Replacing side chains on a minibinder for an acyl dehydratase

The binder covers a mostly helical surface of an acyl dehydratase from Alphaproteobacteria. This surface mixes exposed aromatic and aliphatic side chains with polar and charged ones, and takes in a little strand and loop. Every structure and outcome described here comes from modelling, and none has been checked by experiment.

Target sequence: MQNLIESSLTVNHSAIQKYAKITNDYNPIHVDPEFAKNTPFGDVIAHGTMSLSLIWQSAARSFGKDAVAAAKLNIRFSKPVRNGDTVTAGGHQSTEDPNRYEVFVKTQNDDVVIKGWLEL

Starting binder sequence: PNPQLVQFLEIIIKKVKDKKLKKRLERIVERIKKSDDEEEIIELLAEFYEALKKYRKESSDEDAKEVAPLFKIFQPALMAFIASN

The predicted pose of the binder on its target:
Amino acid sequence: MQNLIESSLTVNHSAIQKYAKITNDYNPIHVDPEFAKNTPFGDVIAHGTMSLSLIWQSAARSFGKDAVAAAKLNIRFSKPVRNGDTVTAGGHQSTEDPNRYEVFVKTQNDDVVIKGWLEL
Amino acid sequence: PNPQLVQFLEIIIKKVKDKKLKKRLERIVERIKKSDDEEEIIELLAEFYEALKKYRKESSDEDAKEVAPLFKIFQPALMAFIASN
């Protein structure tokens, strides 16, 4: 497979609140607009793991759900995901190693949120 | 409920070796499958996640290592649920 099947999410307050409740991660930068407006971000930002999870969703759609458990991910975060952003995870196969994929998460504005490698 | 969500959770259960944890997770998923109430499903997903975290925290290092990869499967299950609602 040359390209991963892409996965997207529109990140809004509702999505963030559901994620916070399921994971029990209520850091106020994610869930408290009054707190967040007084930070350099000016509004709530998504949990970084929400964006990371889209890479796993893309991998599961591309290789099957069982393959995700054995896969390795090496990534870095470069930009926050803001309330209202639509983020898309994708990737493409390395020309040098068929078991390695260059992966990314980007916003609707082509801002790179995550970049790295997925190894099967 | 969303079939993708249930499929991911059932894969996790298949990979769980501890009989007590597996049985607890099976009961949670059976309730998810029967529910059409979003708030109930959110609470059940939180219970599922907490069961995995508690087992990892309370188990030997070797048993905790066997559970750690299952969180990678749980994450896309969450995204399937959140994207559909």

The binder has 85 residues. Its first helix lies by target Lys65 and Asp66, and its third runs past target Lys18, Lys21, Ile22 and Thr23. Its fourth reaches across the target from Ala69, over Trp56 and Ser53, to Tyr19. Each candidate is made from the template, meaning the best design so far, and is compared with it. Replacements always refer to the binder.

The first candidate carries Ile11→His/Glu38→Arg/Glu39→Met/Phe81→Leu, and predicted affinity decreases sharply. The two glutamates form salt bridges with target Lys18 and Lys21 in the template. Both bridges disappear, and Arg38 puts a positive charge beside Lys18. Leu81 only grazes target Ile22, where phenylalanine packed. These losses probably outweigh the new hydrogen bond from His11 to target Asp66.

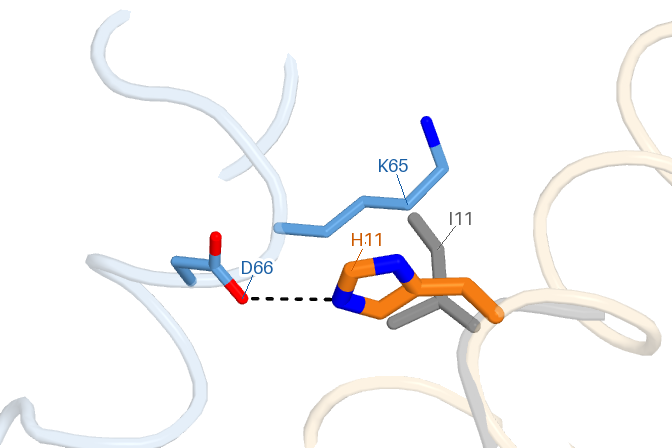
Ile11→His beside target Lys65 and Asp66, with the old side chain in gray, the new one in orange and target residues in blue. These views use one predicted model apiece and draw its polar contacts as dashes; the description keeps to bonds found in a majority of the models.

Glu43→Gly/Leu78→Asp is computed to be highly unfavorable. Leu78 rests on target Tyr19 and Ile22, whereas aspartate leaves them for Gln57 and the binder shifts. A carboxylate is a poor match for that nonpolar patch. Position 43 has little contact either way, but glycine may weaken its helix.

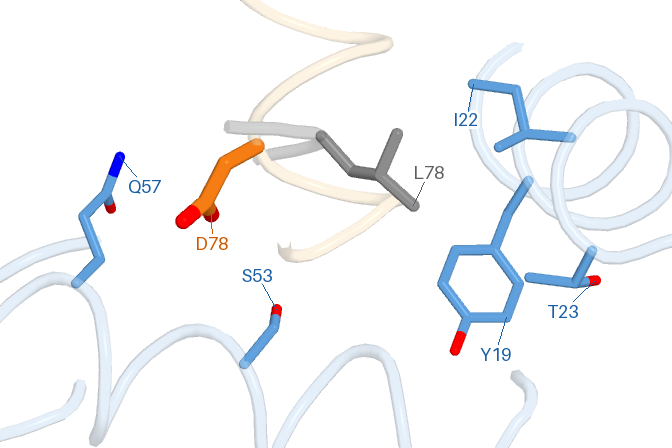
Leu78→Asp with target Tyr19, Ile22, Thr23, Ser53 and Gln57.

With Glu39→Tyr/Lys72→Val/Phe74→Leu/Pro76→Phe, the binder is much less likely to bind, by the model. Lys72 donates hydrogen bonds to the target backbone at Ala69 and Ala71, which valine's side chain cannot do. Tyr39 gives up the salt bridge to target Lys21, and Leu74 loses target Ile22. Phe76 adds packing on target Ala60, apparently too little to compensate.

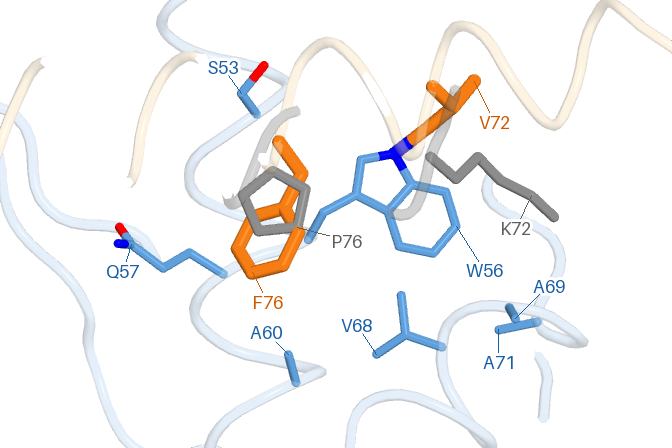
Lys72→Val and Pro76→Phe with target Trp56, Gln57, Ala60, Ala69 and Ala71.

Glu50→Asp/Leu78→Phe is expected to hurt badly. Position 50 has no lasting contact before or after, and Phe78 keeps leucine's partners, target Tyr19 and Ile22, so the direct contacts do not explain the drop. Binder Gln75 does lose its hydrogen bond to Tyr19, which may mean that the larger ring disturbs its neighbors.

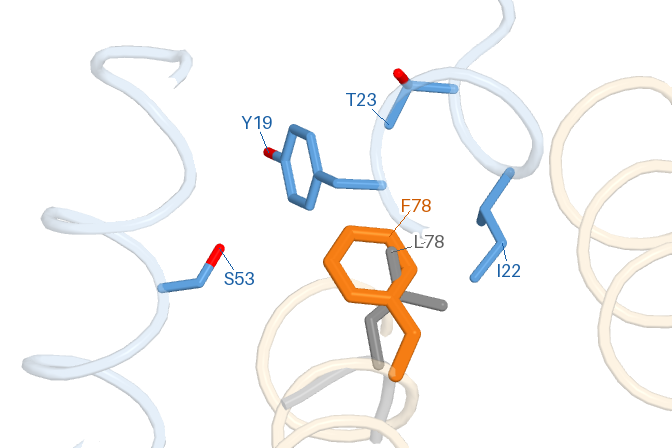
Leu78→Phe with target Tyr19, Ile22, Thr23 and Ser53.

Ile42→Tyr/Ala46→Leu gives a large decrease in predicted affinity. Tyr42 retains target Lys18 and Lys21 and adds Ile22. Yet Leu46 merely brushes Ile22, against which the smaller alanine sat snugly. Extra bulk on this face of the third helix may prevent it from seating properly.

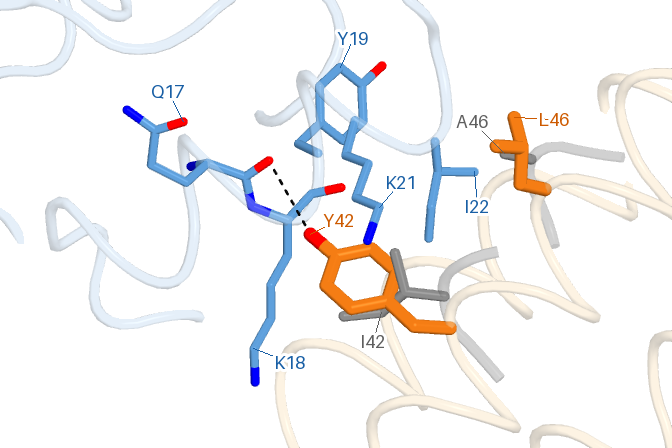
Ile42→Tyr and Ala46→Leu with target Lys18, Tyr19, Lys21 and Ile22.

For Pro69→Val/Gln75→Ser, predicted affinity increases. Valine keeps proline's contact with target Ala69 and restores a backbone amide that can hydrogen-bond within the helix. Ser75 gives up glutamine's hydrogen bonds to target Tyr19 and Ser53, and packs against Ser53 and Trp56. Binder Lys72 gains packing and a backbone hydrogen bond at target Val68, though binder Lys15 loses its salt bridge to target Asp66. The fourth helix may now fit more closely, but neither replacement can be credited alone. This candidate becomes the template.

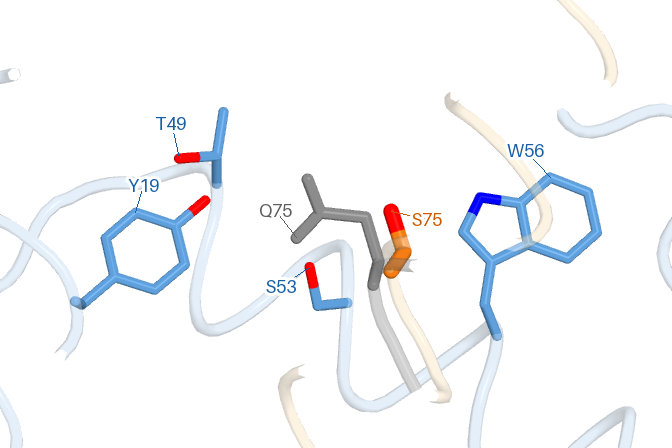
Gln75→Ser with target Tyr19, Thr49, Ser53 and Trp56.

Lys15→Arg/Ile42→Met/Leu78→Arg/Ala83→Val is inferior by the score. Arg15 bridges to target Asp66, Met42 adds target Ile22, and Val83 meets target Lys18. However, the binder moves, and Arg78 abandons target Tyr19 and Ile22 to hydrogen-bond with Ser7, Gln57 and the backbone of Ser8. New polar contacts seem a poor trade for covering that hydrophobic patch.

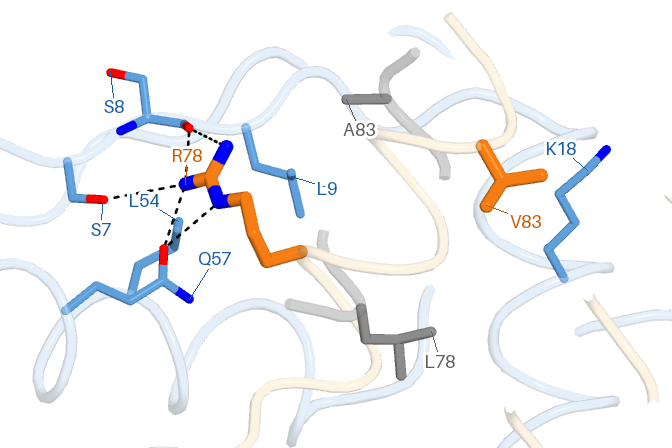
Leu78→Arg and Ala83→Val with target Ser7, Ser8, Lys18 and Gln57, the old binder overlaid on the new pose.

Predicted affinity decreases with Phe74→Leu/Ser75→Glu. Leucine again fails to hold phenylalanine's contact with target Ile22. Glu75 hydrogen-bonds to target Tyr19 and Ser53, as the original glutamine did, but loses serine's packing on Trp56. The cost of stripping water from a charged group may cancel the value of those bonds.

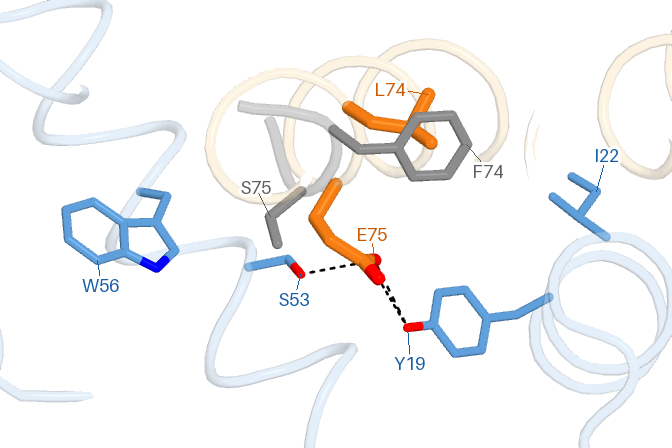
Ser75→Glu and Phe74→Leu with target Tyr19, Ile22, Ser53 and Trp56.

Phe8→Met/Lys15→Asp/Tyr49→Glu/Ile82→Ser is computed to be very unfavorable. Met8 lets go of target Ala60 and Lys65, and Glu49 hardly reaches target Thr23. Ser82 cannot reproduce isoleucine's packing on target Leu9, Ala15 and Tyr19. Asp15 gains a salt bridge to target Lys65, but the loss of packing all along the interface probably dominates.

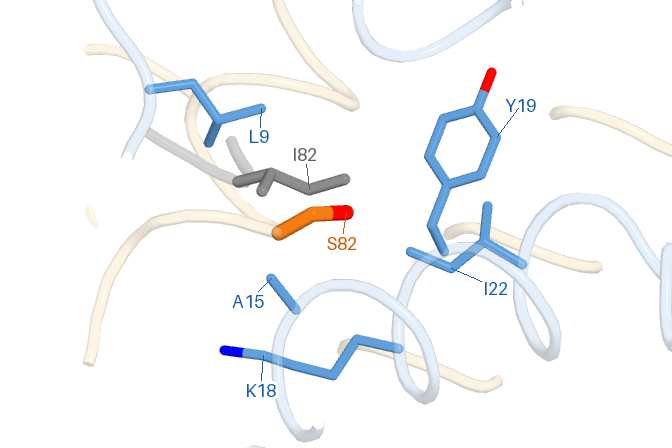
Ile82→Ser with target Leu9, Ala15, Lys18, Tyr19 and Ile22.

The model finds Glu38→Asp/Glu43→Leu/Ala46→Pro/Lys53→Met far less likely to bind. Asp38 keeps its charge but, being shorter, loses the bridge to target Lys18. Leu43 removes a salt bridge that this template makes to target Lys21, and Met53 removes a hydrogen bond to the backbone of target Thr23. Pro46 packs on target Lys21 and Ile22, but may strain the helix.

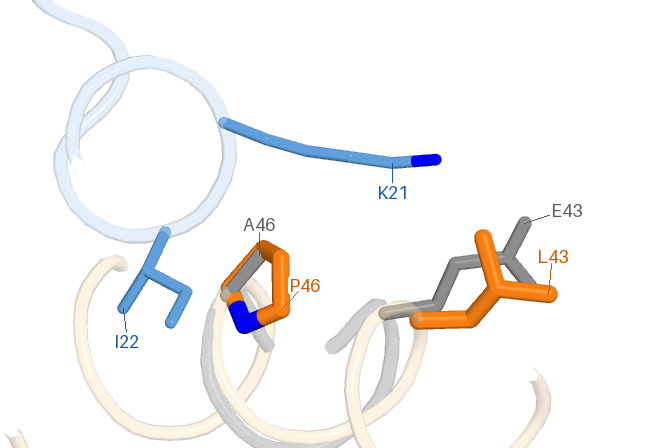
Ala46→Pro and Glu43→Leu with target Lys21 and Ile22.

Glu38→Gly/Ala46→Leu lowers predicted affinity greatly. Glycine removes the salt bridge to target Lys18. Leu46 packs on target Ile22 this time, yet gains no partner that alanine lacked, and binder Lys53 loses its bond to the target Thr23 backbone. Both the missing charge and the added bulk may contribute.

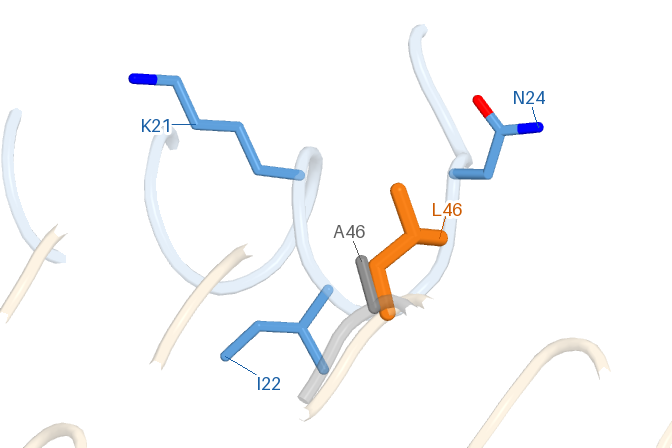
Ala46→Leu with target Lys21, Ile22 and Asn24.

Lys72→Ile/Pro76→Asp/Leu78→Ile/Met79→Val is far inferior by the score. Ile72 keeps target Trp56 but forfeits the backbone hydrogen bonds to Val68, Ala69 and Ala71. Asp76 trades target Trp56 for a salt bridge to Lys65. The shorter Val79 retains target Ser53 and Leu54 while losing Tyr19 and Gln57. Ile78 preserves leucine's contacts, so the other replacements are likelier causes.

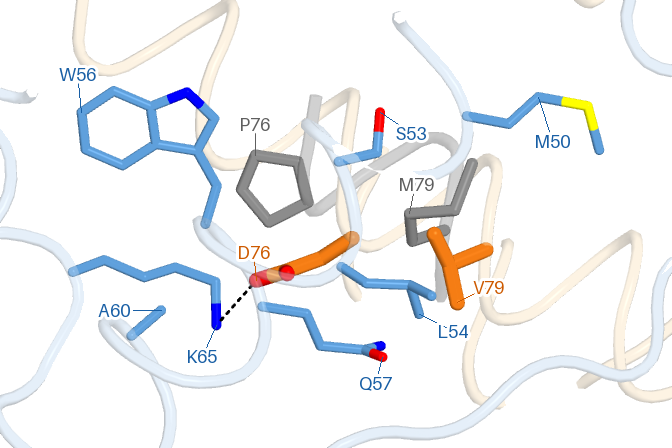
Met79→Val and Pro76→Asp with target Ser53, Leu54, Trp56, Gln57 and Lys65.

Ala46→Tyr/Lys72→Phe is expected to hurt a great deal. Tyr46 extends from target Ile22 to Asn24, but Phe72 makes only a glancing contact with target Val68. Lysine can lay its hydrocarbon stem along target Trp56 while its amino group reaches backbone carbonyls, and the ring does neither job.

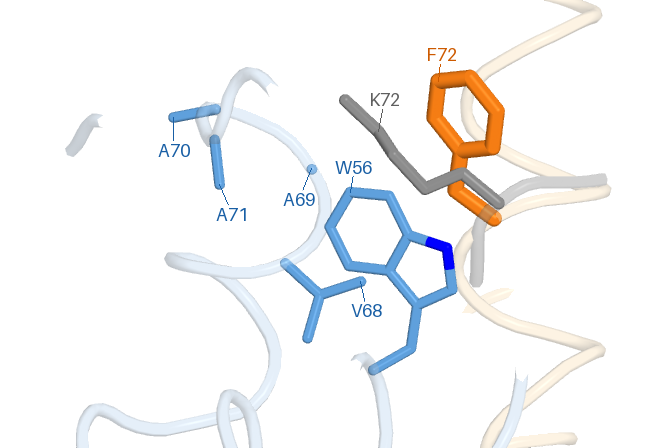
Lys72→Phe with target Trp56, Val68, Ala69, Ala70 and Ala71.

Gln4→Glu/Phe8→Tyr/Tyr49→Arg/Pro76→Ala is computed to be favorable. Glu4 exchanges a hydrogen bond to target Lys65 for a salt bridge to Arg61, and Tyr8 keeps the aromatic packing on target Ala60 and Lys65. Arg49 still lies on target Thr23 and now hydrogen-bonds to its backbone, a bond that binder Lys53 gives up. Ala76 retains target Trp56 and Gln57 and suits a helix better than proline. Binder Lys15 also regains its bridge to target Asp66. The gain may come from adding polar partners while largely preserving packing, and all four replacements pass into the new template.

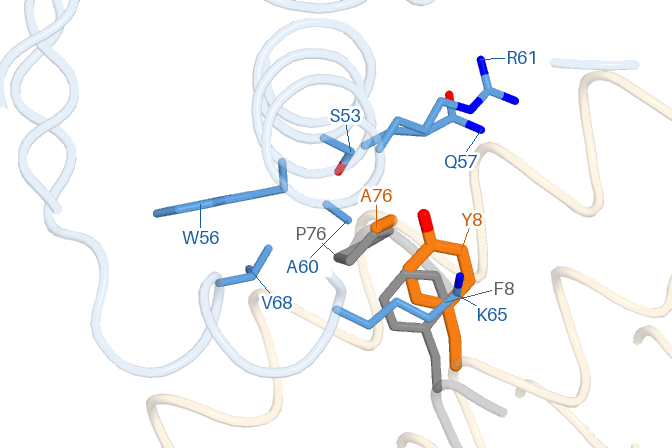
Pro76→Ala and Phe8→Tyr with target Trp56, Gln57, Ala60, Arg61 and Lys65.

With Glu4→Leu/Glu50→Arg/Ile73→Thr/Ala76→Gly, predicted affinity falls steeply. Leu4 cannot bridge to target Arg61, Thr73 loses target Val68, and Arg50 finds no lasting partner. Gly76 loses target Trp56 and scarcely meets Gln57, suggesting that even alanine's single methyl group is useful here.

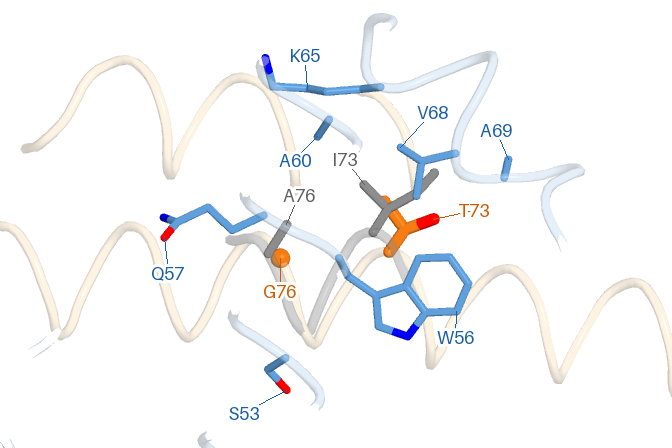
Ala76→Gly and Ile73→Thr with target Trp56, Gln57, Val68 and Ala69.

Glu4→Pro/Gln7→Met/Glu38→His/Ala76→Leu makes binding much less likely, by the model. Pro4 drops the bridge to target Arg61, and Met7 loses the hydrogen bond to target Lys65. His38 hydrogen-bonds to target Lys18 in place of a salt bridge. Leu76 reaches target Ala60, but binder Tyr8 loses that same contact, so the larger side chain may simply displace a neighbor.

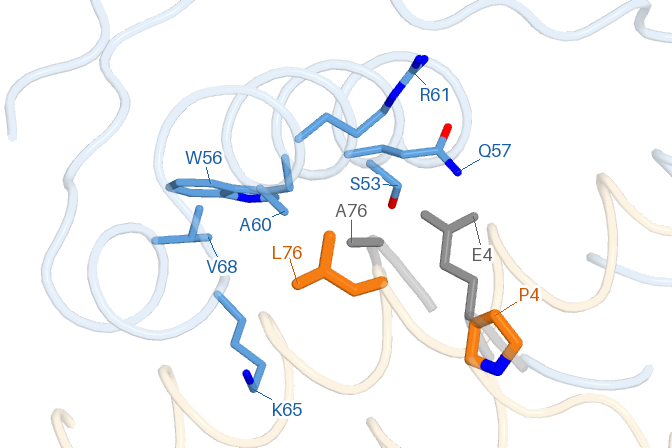
Ala76→Leu and Glu4→Pro with target Trp56, Gln57, Ala60, Arg61 and Lys65.

Ile42→Val/Leu78→Ile leaves predicted affinity essentially unchanged. Val42 stays on target Lys18 and Lys21 while losing Ile22, and binder Glu39 loses its bridge to Lys21. Ile78 covers target Tyr19 and Ile22 as leucine does. Similar aliphatic side chains appear to be tolerated at both positions, and the template is kept.

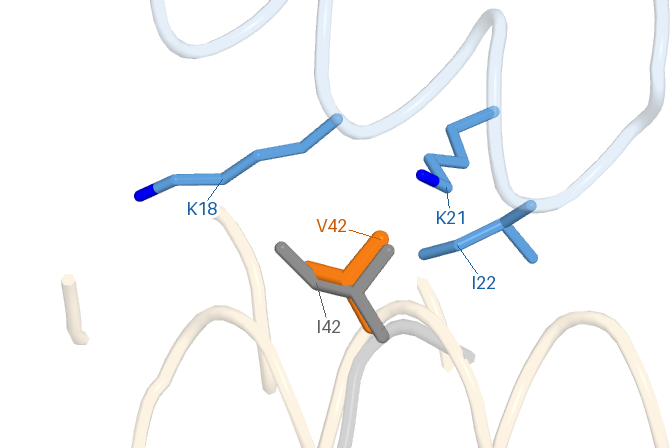
Ile42→Val with target Lys18, Lys21 and Ile22.

Gln7→Glu/Ile11→Ala is computed to be about neutral. Glu7 turns a hydrogen bond with target Lys65 into a salt bridge, and Ala11 still packs on that lysine. Binder Ala76 loses target Trp56, among other small rearrangements, so gains and losses may balance. The template stays as it is.

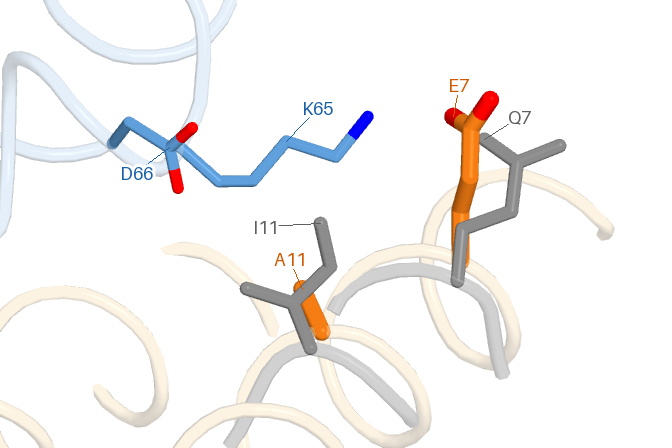
Gln7→Glu and Ile11→Ala with target Lys65 and Asp66.

The best design overall carries Gln4→Glu/Phe8→Tyr/Tyr49→Arg/Pro69→Val/Gln75→Ser/Pro76→Ala. Its predicted affinity is far above that of the starting binder, and its interface is modelled with confidence.

Final binder sequence: PNPELVQYLEIIIKKVKDKKLKKRLERIVERIKKSDDEEEIIELLAEFREALKKYRKESSDEDAKEVAVLFKIFSAALMAFIASN

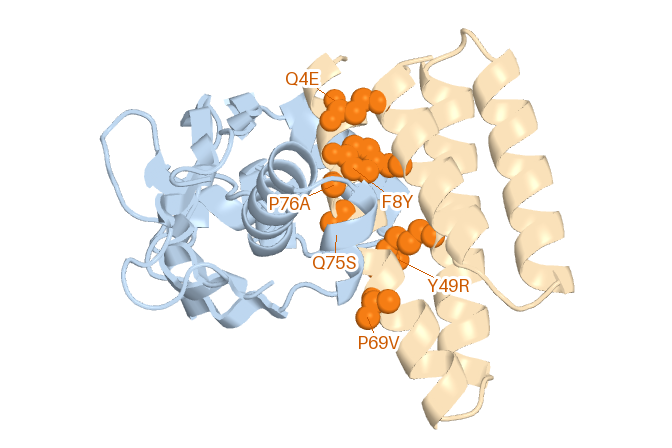
The whole final complex, with the target in pale blue, the binder in pale orange and side chains that differ from the start as orange spheres.

The predictions favor a hydrophobic cover over target Tyr19 and Ile22 and their surroundings, supplied by binder Leu45, Phe74, Met79, Phe81 and Ile82, with leucine or isoleucine at 78 and isoleucine or valine at 42. They favor small side chains at close approaches: binder Ala46 against target Ile22, and Ser75 and Ala76 against target Trp56. Binder Lys72 appears especially valuable because it both packs and hydrogen-bonds to the target backbone, while Val69 and Ile73 add nonpolar contact nearby.

Around the edge, the model prefers complementary charges with enough reach. Binder Glu4 and Glu38 pair with target Arg61 and Lys18, Glu39 with target Lys21, and Lys15 with target Asp66. An aromatic ring at binder position 8 covers target Ala60 and Lys65, and Arg49 bonds to the target Thr23 backbone.

The predictions disfavor a charge or an aromatic ring at binder position 78, a nonpolar residue at 72, enlargement at 46 or 76, loss of glutamate at 38, and glycine in the contacting helices. Since every candidate combines replacements, these preferences are inferences, and they are firmest where several candidates agree.